# Editing a minibinder against a lasso peptide biosynthesis B2 protein

The starting design is a 73-residue minibinder that lays two helices against a lasso peptide biosynthesis B2 protein from Actinomycetes.

Target sequence: MTFEMSVRRGSRDPSLRRRVVTRVAITIAHLLRPLPPALLTRVLGVLRRGARTATYAEAEAARNRVLSASLGMNALKACLQRSLAVTILCRMSGAWPTWCAGVRKTPPFTAHAWIEAEGRSVGEPGVSEVYVCMLRVAPLVRQPPLLM

Starting design: MEEKIKVDDEEYRKQFDENLEGFKLFLKMAKAGADEQSPEEKKAFRKVMKNFYEYFKAYGEEEKFFELAKKAQ

Predicted starting complex, target first:
């Protein structure tokens, strides 16, 4: 039995475009990784301009797309690139989550990076309890509570 | 300056070196993010600094802790 799926490949596939955009975000995140903390936060501060505040659902969807595009993004050591890729992917859709980075409160004193939306971590429950947040790049435009 | 009798264990030294790099990064982050921290985060920062101090002290490396903390000022 042959499937008729190839006919639809002749037009522009929205899921293919989404996968390409996600890989672009991952690549940009890779290029940002070696930046020292001061420069990284300045770059992110510029990039957030003009973006609306991401909802939790938007940030979670972006995170799921990043994780689906690269199995390496699930690794603990990939936290910086993952958090940056999710942030950039959200920005490419006009939104900004809160990007966070910090250090574990007790030994081993490892660094970690994550994202927050609507006041809670996205996809990493309890991370803010384990790490002290040292760097925070939040949205500039906030929705007033009456509009929610 | 007392001579320390320590077992020269690569794993022991490797763990310290990793946490030493963690401290250096923590100090860089603290400097980069100082103006954005809430009072609660500043309190947590001081507690984490104390935790780093106790860690360096347990490894006999108090002088390294103070050296790096001063250099970061």
């Amino acid at each position: 039995m042959t499937f008729e799926m190839s006919v639809r490949r002749g037009s522009r596939d929205p899921s293919l475009r989404r996968r390409v955009v996600t890989r672009v975000a991952i690549t940009i995140a890779h290029l940002l990784r070696p930046l020292p903390p001061a420069l990284l936060t300045r770059v992110l501060g510029v990039l957030r301009r003009g973006a609306r505040t991401a909802t939790y659902a938007e940030a979670e969807a972006a995170r799921n797309r990043v994780l689906s595009a690269s199995l390496g993004m699930n690794a603990l050591k990939a936290c910086l690139q993952r958090s940056l890729a999710v942030t950039i992917l959200c920005r490419m859709s006009g939104a900004w989550p809160t990007w966070c980075a910090g250090v574990r409160k007790t030994p081993p004193f490892t660094a970690h990076a994550w994202i927050e939306a609507e006041g809670r971590s996205v996809g990493e429950p309890g991370v803010s309890e384990v790490y002290v947040c040292m760097l925070r790049v939040a949205p500039l435009v906030r929705q007033p509570p009456l509009l929610m | 300056m007392e001579e320390k009798i320590k077992v020269d264990d690569e794993e022991y030294r490797k763990q310290f070196d990793e946490n030493l790099e963690g401290f250096k990064l923590f100090l860089k982050m603290a400097k980069a993010g100082a103006d954005e921290q809430s009072p609660e985060e500043k309190k947590a920062f001081r507690k984490v600094m104390k935790n780093f101090y106790e860690y360096f002290k347990a490894y006999g490396e108090e002088e390294k802790f103070f050296e790096l903390a001063k250099k970061a000022q």

On binder helix 1, N19 meets the target's loop residue F109, F26 and M29 cover target strands around V103 and M134, and K28 and A32 reach a target helix at P37. On binder helix 2, N51, F52 and Y55 gather around that same F109, while E41, A44, F45 and V48 follow the target strand from V132 to R136.

All structures and binding outcomes here are computed, not measured. Each trial edits the best design so far, called the parent sequence.

## Trial 1: N19V

On a quick pass, N19V seems to hurt predicted binding badly. Binder N19 rests against target F109 and hydrogen-bonds to its backbone. Valine has no polar side-chain group for that bond and keeps no steady contact, so the edit probably removes an anchor on the loop.

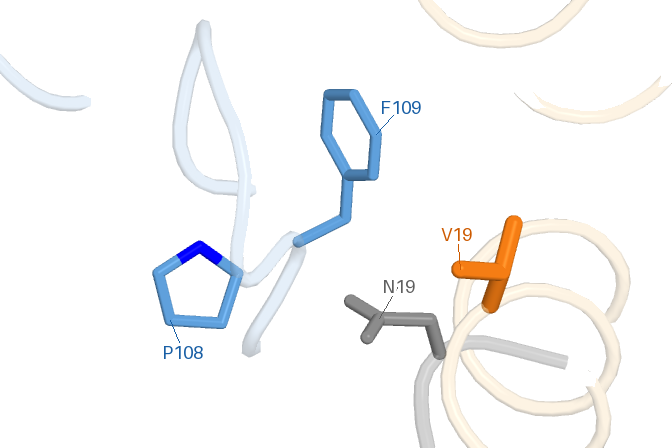
N19V near target P108 and F109, with the old side chain in gray, the new one in orange and target residues in blue. Throughout, dashed lines are the polar contacts of just the one model drawn; some don't hold up in repeat predictions, and the text doesn't count them.

## Trial 2: K28A/F52W

Against the parent sequence, K28A/F52W loses heavily on predicted affinity. Binder position 28 still touches target P37, but W52 keeps only target F109 and gives up V103. Binder N19 also loses its hold on F109 and Y55 leaves target P107, although binder V48 gains F109. The larger indole may disturb the loop, but the edits are not separated here.

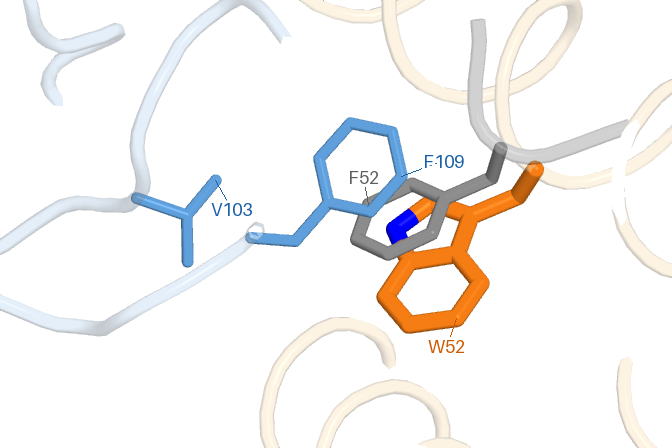
F52W beside target V103 and F109.

## Trial 3: A32E/G33A

What A32E/G33A does to modelled binding, relative to the parent sequence, is reduce it. Binder E32 keeps alanine's contacts with target P37 and A38 and adds L135. Binder position 33 goes from grazing target M134 and L135 to grazing only M134. A charge among nonpolar groups could be costly, though either edit may be responsible.

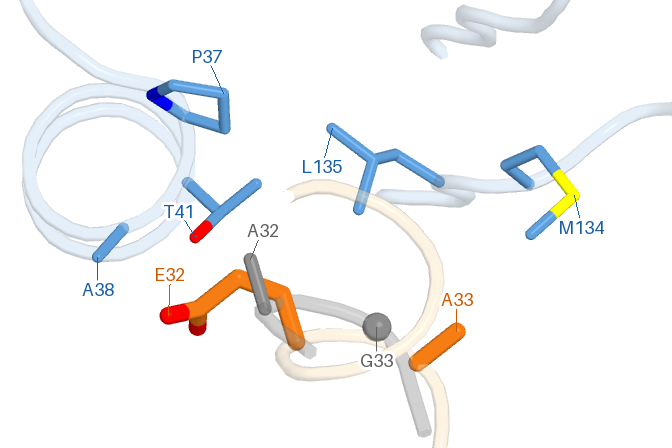
A32E/G33A with target P37, A38, T41, M134 and L135.

## Trial 4: E41D

E41D vs. the parent sequence: about equivalent in predicted binding. The shorter acid keeps the salt bridge to target R136, which suggests either length can reach. A new salt bridge from binder E36 to target R48 brings no net gain, and E41 stays.

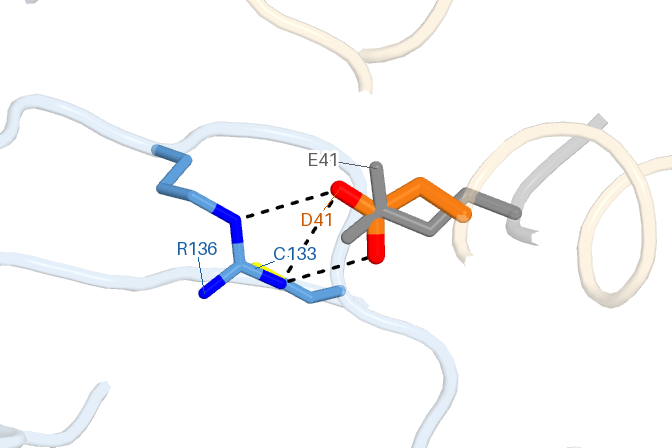
E41D near target C133 and R136.

## Trial 5: A30G/A58K

Against the parent sequence, A30G/A58K likely ties on computed binding. Binder position 30 only brushes target M134 as either residue, and position 58 has no stable target contact before or after. Both appear peripheral, and neither edit is kept.

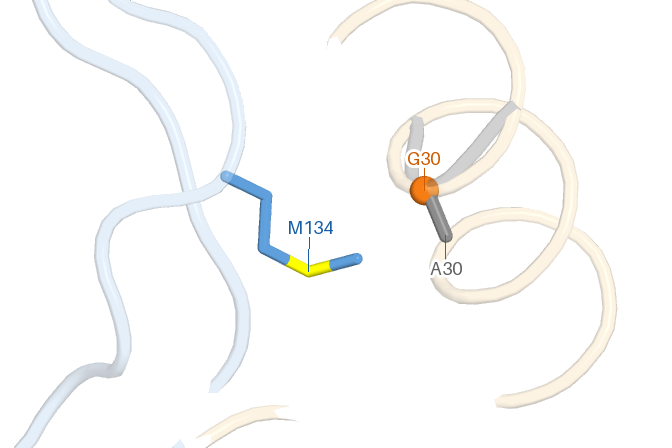
A30G next to target M134.

## Trial 6: N19V/Y55M

A quick look at N19V/Y55M shows a large drop in predicted binding. Binder M55 preserves tyrosine's contacts with target P107 and F109, but V19 again lets go of F109, and binder M29 loses target P37. Since N19V alone does similar damage, this says little about methionine.

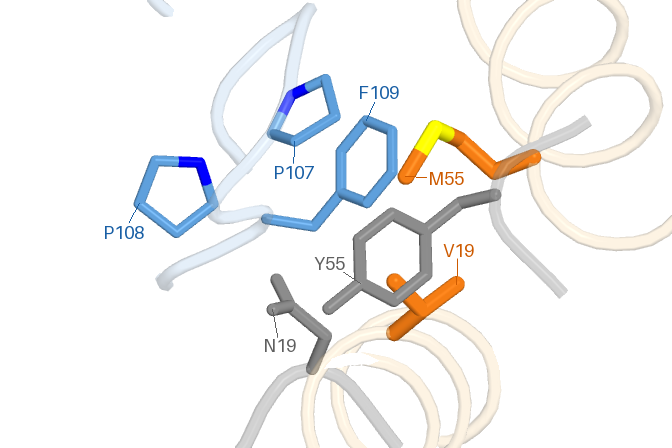
N19V/Y55M around target P107, P108 and F109.

## Trial 7: V48Y/N51D

Against the parent sequence, V48Y/N51D loses by a wide margin on predicted affinity. In the parent, binder V48 sits against target K105 and V132, while binder N51 touches target F109 and hydrogen-bonds to the K105 backbone. The variant cannot be placed reliably, so its contacts are unknown. Crowding by tyrosine and loss of asparagine's hydrogen-bond donor are both plausible causes.

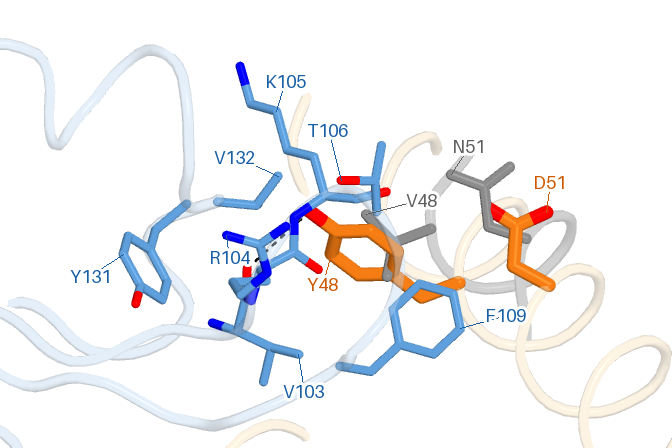
V48Y/N51D with target residues including K105, F109 and V132.

## Trial 8: V48G/F52L

The predicted effect of V48G/F52L is to reduce binding sharply from the parent sequence. Without a side chain, binder G48 loses target K105 and V132. Binder L52 still meets target F109 but no longer reaches V103. Both edits remove nonpolar surface from helix 2, and either could account for the drop.

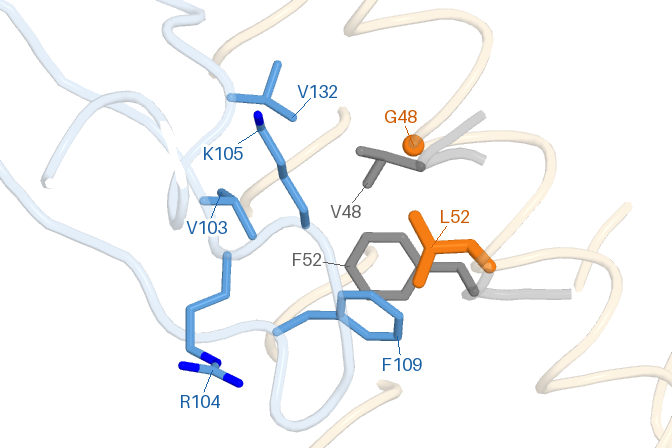
V48G/F52L facing target V103, R104, K105, F109 and V132.

## Trial 9: N19A/G22T

N19A/G22T vs. the parent sequence: stronger predicted binding. Binder A19 gives up the hydrogen bond to the target F109 backbone and now only skims that residue. Position 22, previously a glycine just grazing F109, takes over the bond as threonine and nestles against target V103, F109 and T110.

The anchor seems to have moved one helical turn, to a residue offering both a hydroxyl for bonding and a methyl for packing. The gain belongs to the pair, and both edits enter the parent sequence.

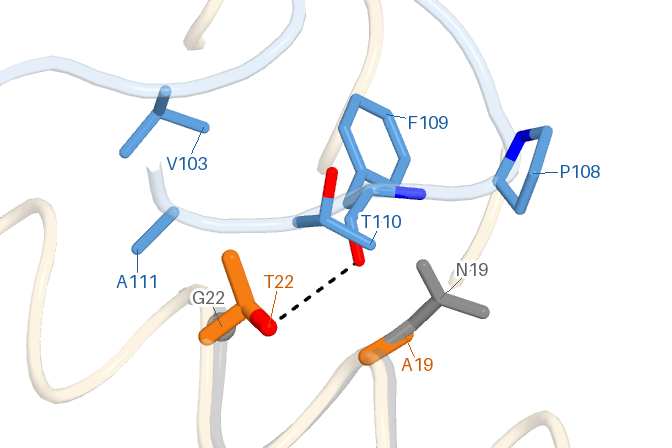
N19A/G22T with target V103, P108, F109, T110 and A111.

## Trial 10: L25F/E36P

Against the new parent sequence, L25F/E36P likely loses on modelled binding. Binder F25 keeps leucine's contact with target P37 and adds A111, while P36 drops a faint contact with target R136. The binder's A32 backbone gains a hydrogen bond to target T41, and its D35 a salt bridge to target R48. However, binder F52 comes off target V103. That loss, or proline straining helix 1, may outweigh the additions.

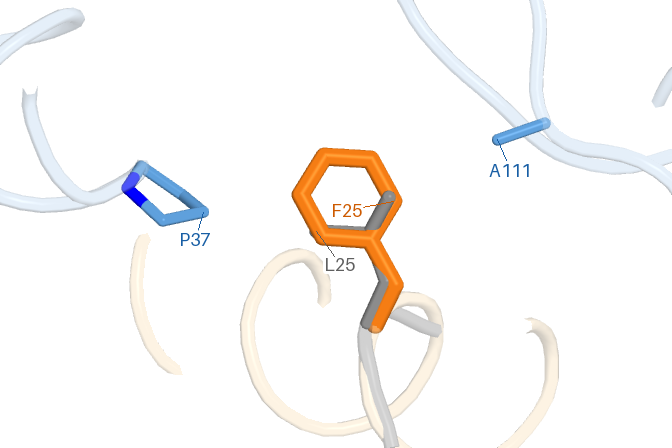
L25F near target P37 and A111.

## Trial 11: T22Y/A32W

At a glance, T22Y/A32W seems to hurt predicted binding severely. Binder Y22 touches target F109, T110 and A111 but lacks threonine's hydrogen bond and V103 contact. Binder W32 retains target P37 and A38, yet binder K28 and M29 both lose P37, and M29 also loses target A101. The two bulky rings may together lever helix 1 out of position.

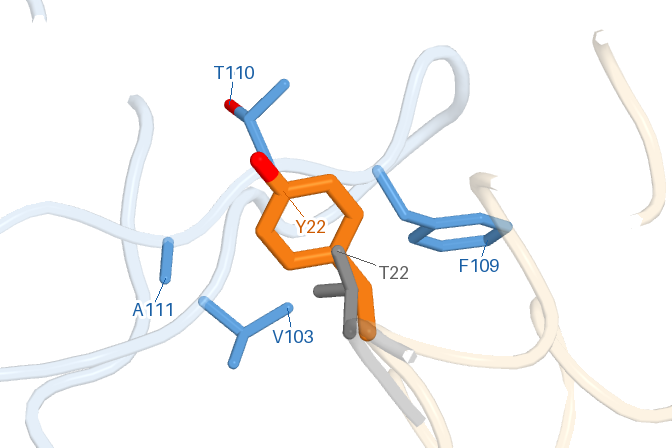
T22Y beside target V103, F109, T110 and A111.

## Trial 12: Y55F

Against the parent sequence, Y55F roughly ties on predicted affinity. Either ring lies against target P107 and F109, suggesting that the hydroxyl contributes little. The parent keeps Y55.

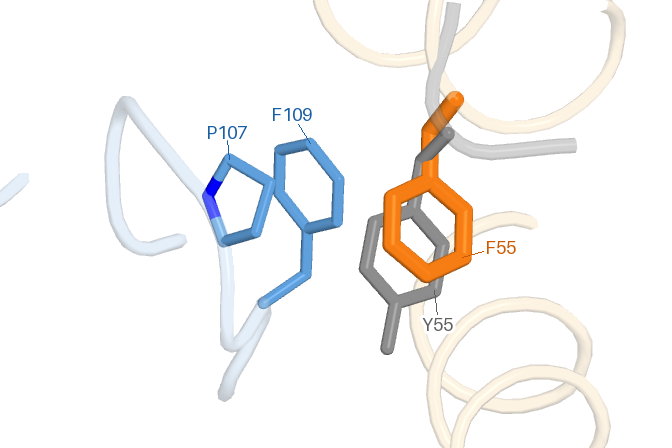
Y55F alongside target P107 and F109.

## Trial 13: T22Q

What T22Q is expected to do to binding, relative to the parent sequence, is weaken it. Binder Q22 still touches target F109 and T110, but its hydrogen bond goes to the backbone of A111 instead of F109, and the V103 contact disappears. A longer, more flexible donor apparently cannot reproduce threonine's compact fit.

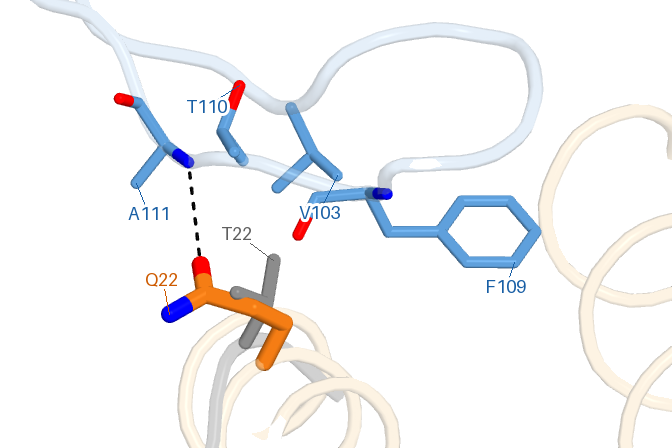
T22Q with target V103, F109, T110 and A111.

## Trial 14: A19L

A19L vs. the parent sequence: much weaker predicted binding. Leucine makes fuller contact with target F109 than alanine does, but binder T22 loses target V103. Positions 19 and 22 share a helix face, so added bulk at one plausibly unseats the other.

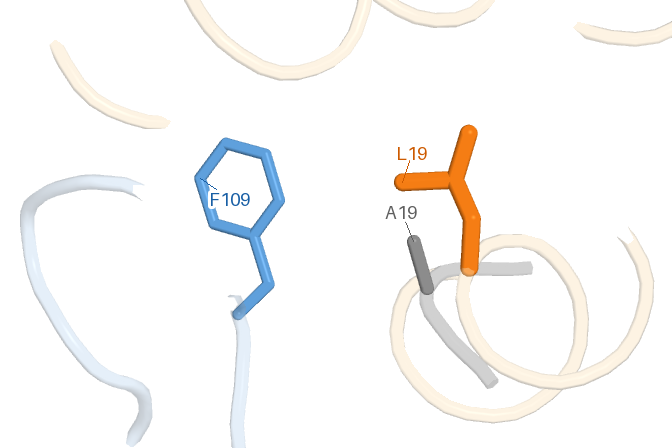
A19L next to target F109.

## Trial 15: A32L

Against the parent sequence, A32L likely draws on computed binding. Leucine meets target P37 and A38 as alanine does, while binder M29 slips off P37 at no evident cost. This site seems to tolerate a larger aliphatic group without rewarding it, and A32 stays.

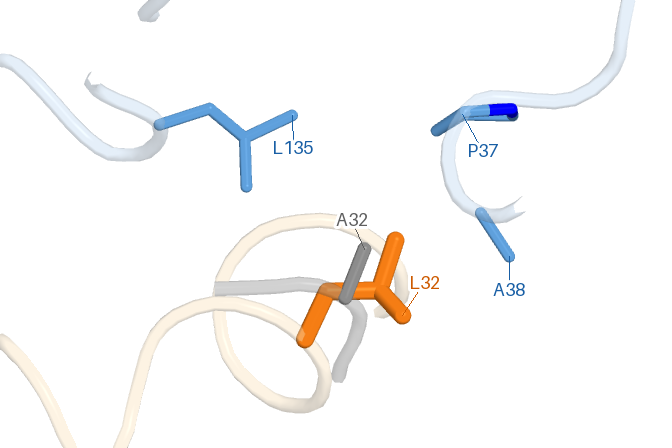
A32L near target P37, A38 and L135.

## Trial 16: F52Y

A quick pass on F52Y points to a large loss of predicted binding. The binder's ring keeps target F109 but loses V103, just as tryptophan and leucine do here. This time the edit stands alone and adds only a hydroxyl, which suggests a snug nonpolar site matched to phenylalanine.

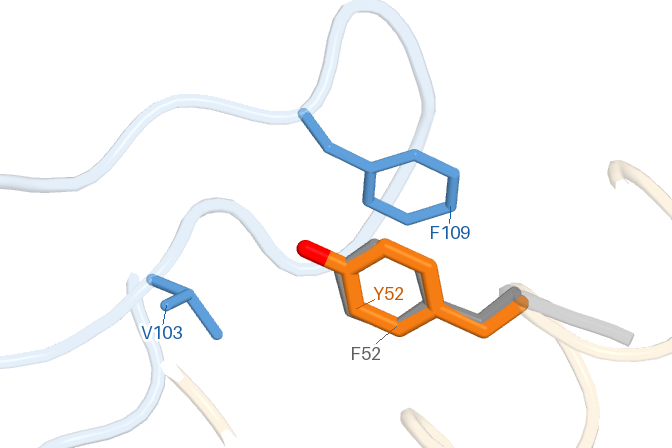
F52Y beside target V103 and F109.

## Trial 17: F45I

Against the parent sequence, F45I wins on predicted affinity. Binder I45 keeps the contact with target M134, and Q37, in the loop after binder helix 1, gains a hydrogen bond to the M134 backbone. The smaller hydrophobic side chain may give that loop room to approach the strand. F45I joins the parent sequence.

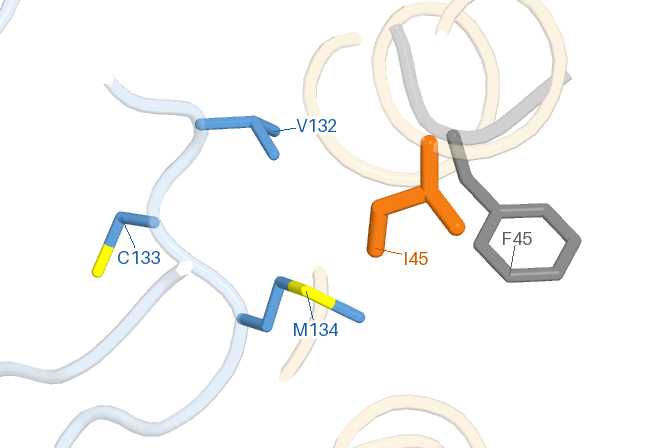
F45I along target V132, C133 and M134.

## Trial 18: K28A/Y55F

What K28A/Y55F does to predicted binding, relative to the updated parent sequence, is essentially nothing. Binder A28 still reaches target P37, and F55 still covers target P107 and F109. Neither the lysine's charge nor the tyrosine's hydroxyl looks necessary, and the edits are not carried forward.

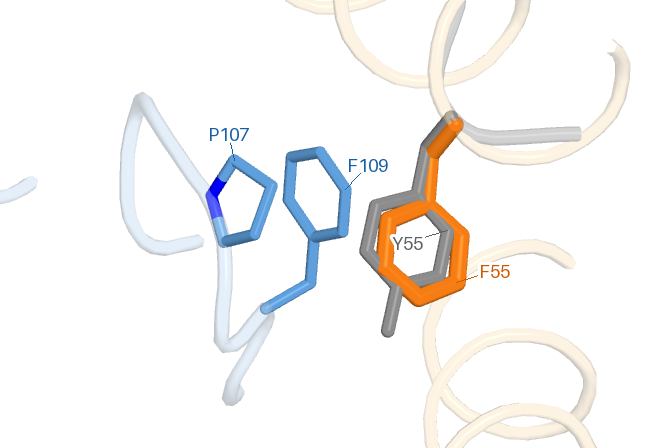
Y55F with target P107 and F109.

## The final design: N19A/G22T/F45I

The best design overall carries N19A/G22T/F45I. Its predicted binding is far better than the starting design's, and its interface is modelled with confidence.

Final sequence: MEEKIKVDDEEYRKQFDEALETFKLFLKMAKAGADEQSPEEKKAIRKVMKNFYEYFKAYGEEEKFFELAKKAQ

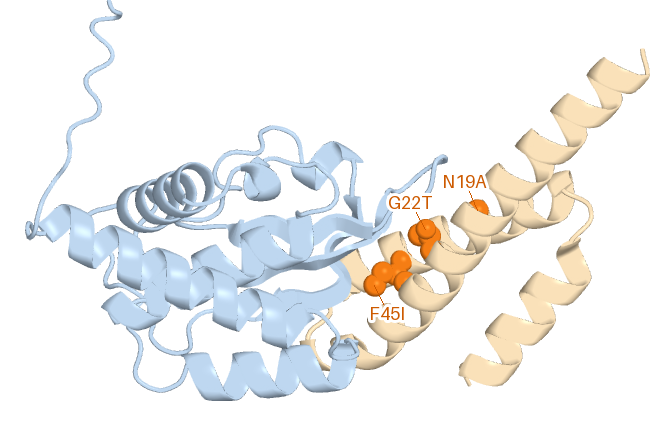
The whole final complex, with the target in pale blue, the binder in pale orange and the side chains changed by N19A/G22T/F45I as orange spheres.

## What this target wants from a binder

The predictions favor a close fit around target V103 and F109. On the binder, that means threonine at 22 to bond with the loop backbone, a small alanine beside it at 19, and phenylalanine at 52. Every variant in which position 22 or 52 loses V103 fares worse, even when it gains contacts elsewhere. Binder V48 and N51, which hold target K105, are best retained, though they were changed only in paired edits. Either tyrosine or phenylalanine serves at 55.

Along the target strand bearing M134, the predictions favor isoleucine over phenylalanine at binder position 45, with binder Q37 bonding to the backbone. Either acid at 41 pairs with target R136. The binder's hydrophobic F26 and M29 also cover this region but were never varied. Near target P37, alanine appears sufficient at binder positions 28 and 32.

The changes to avoid are valine or leucine at 19, long or bulky residues at 22, and even tyrosine in place of F52. The pairs A32E/G33A and L25F/E36P are also disfavored, despite the extra contacts they make.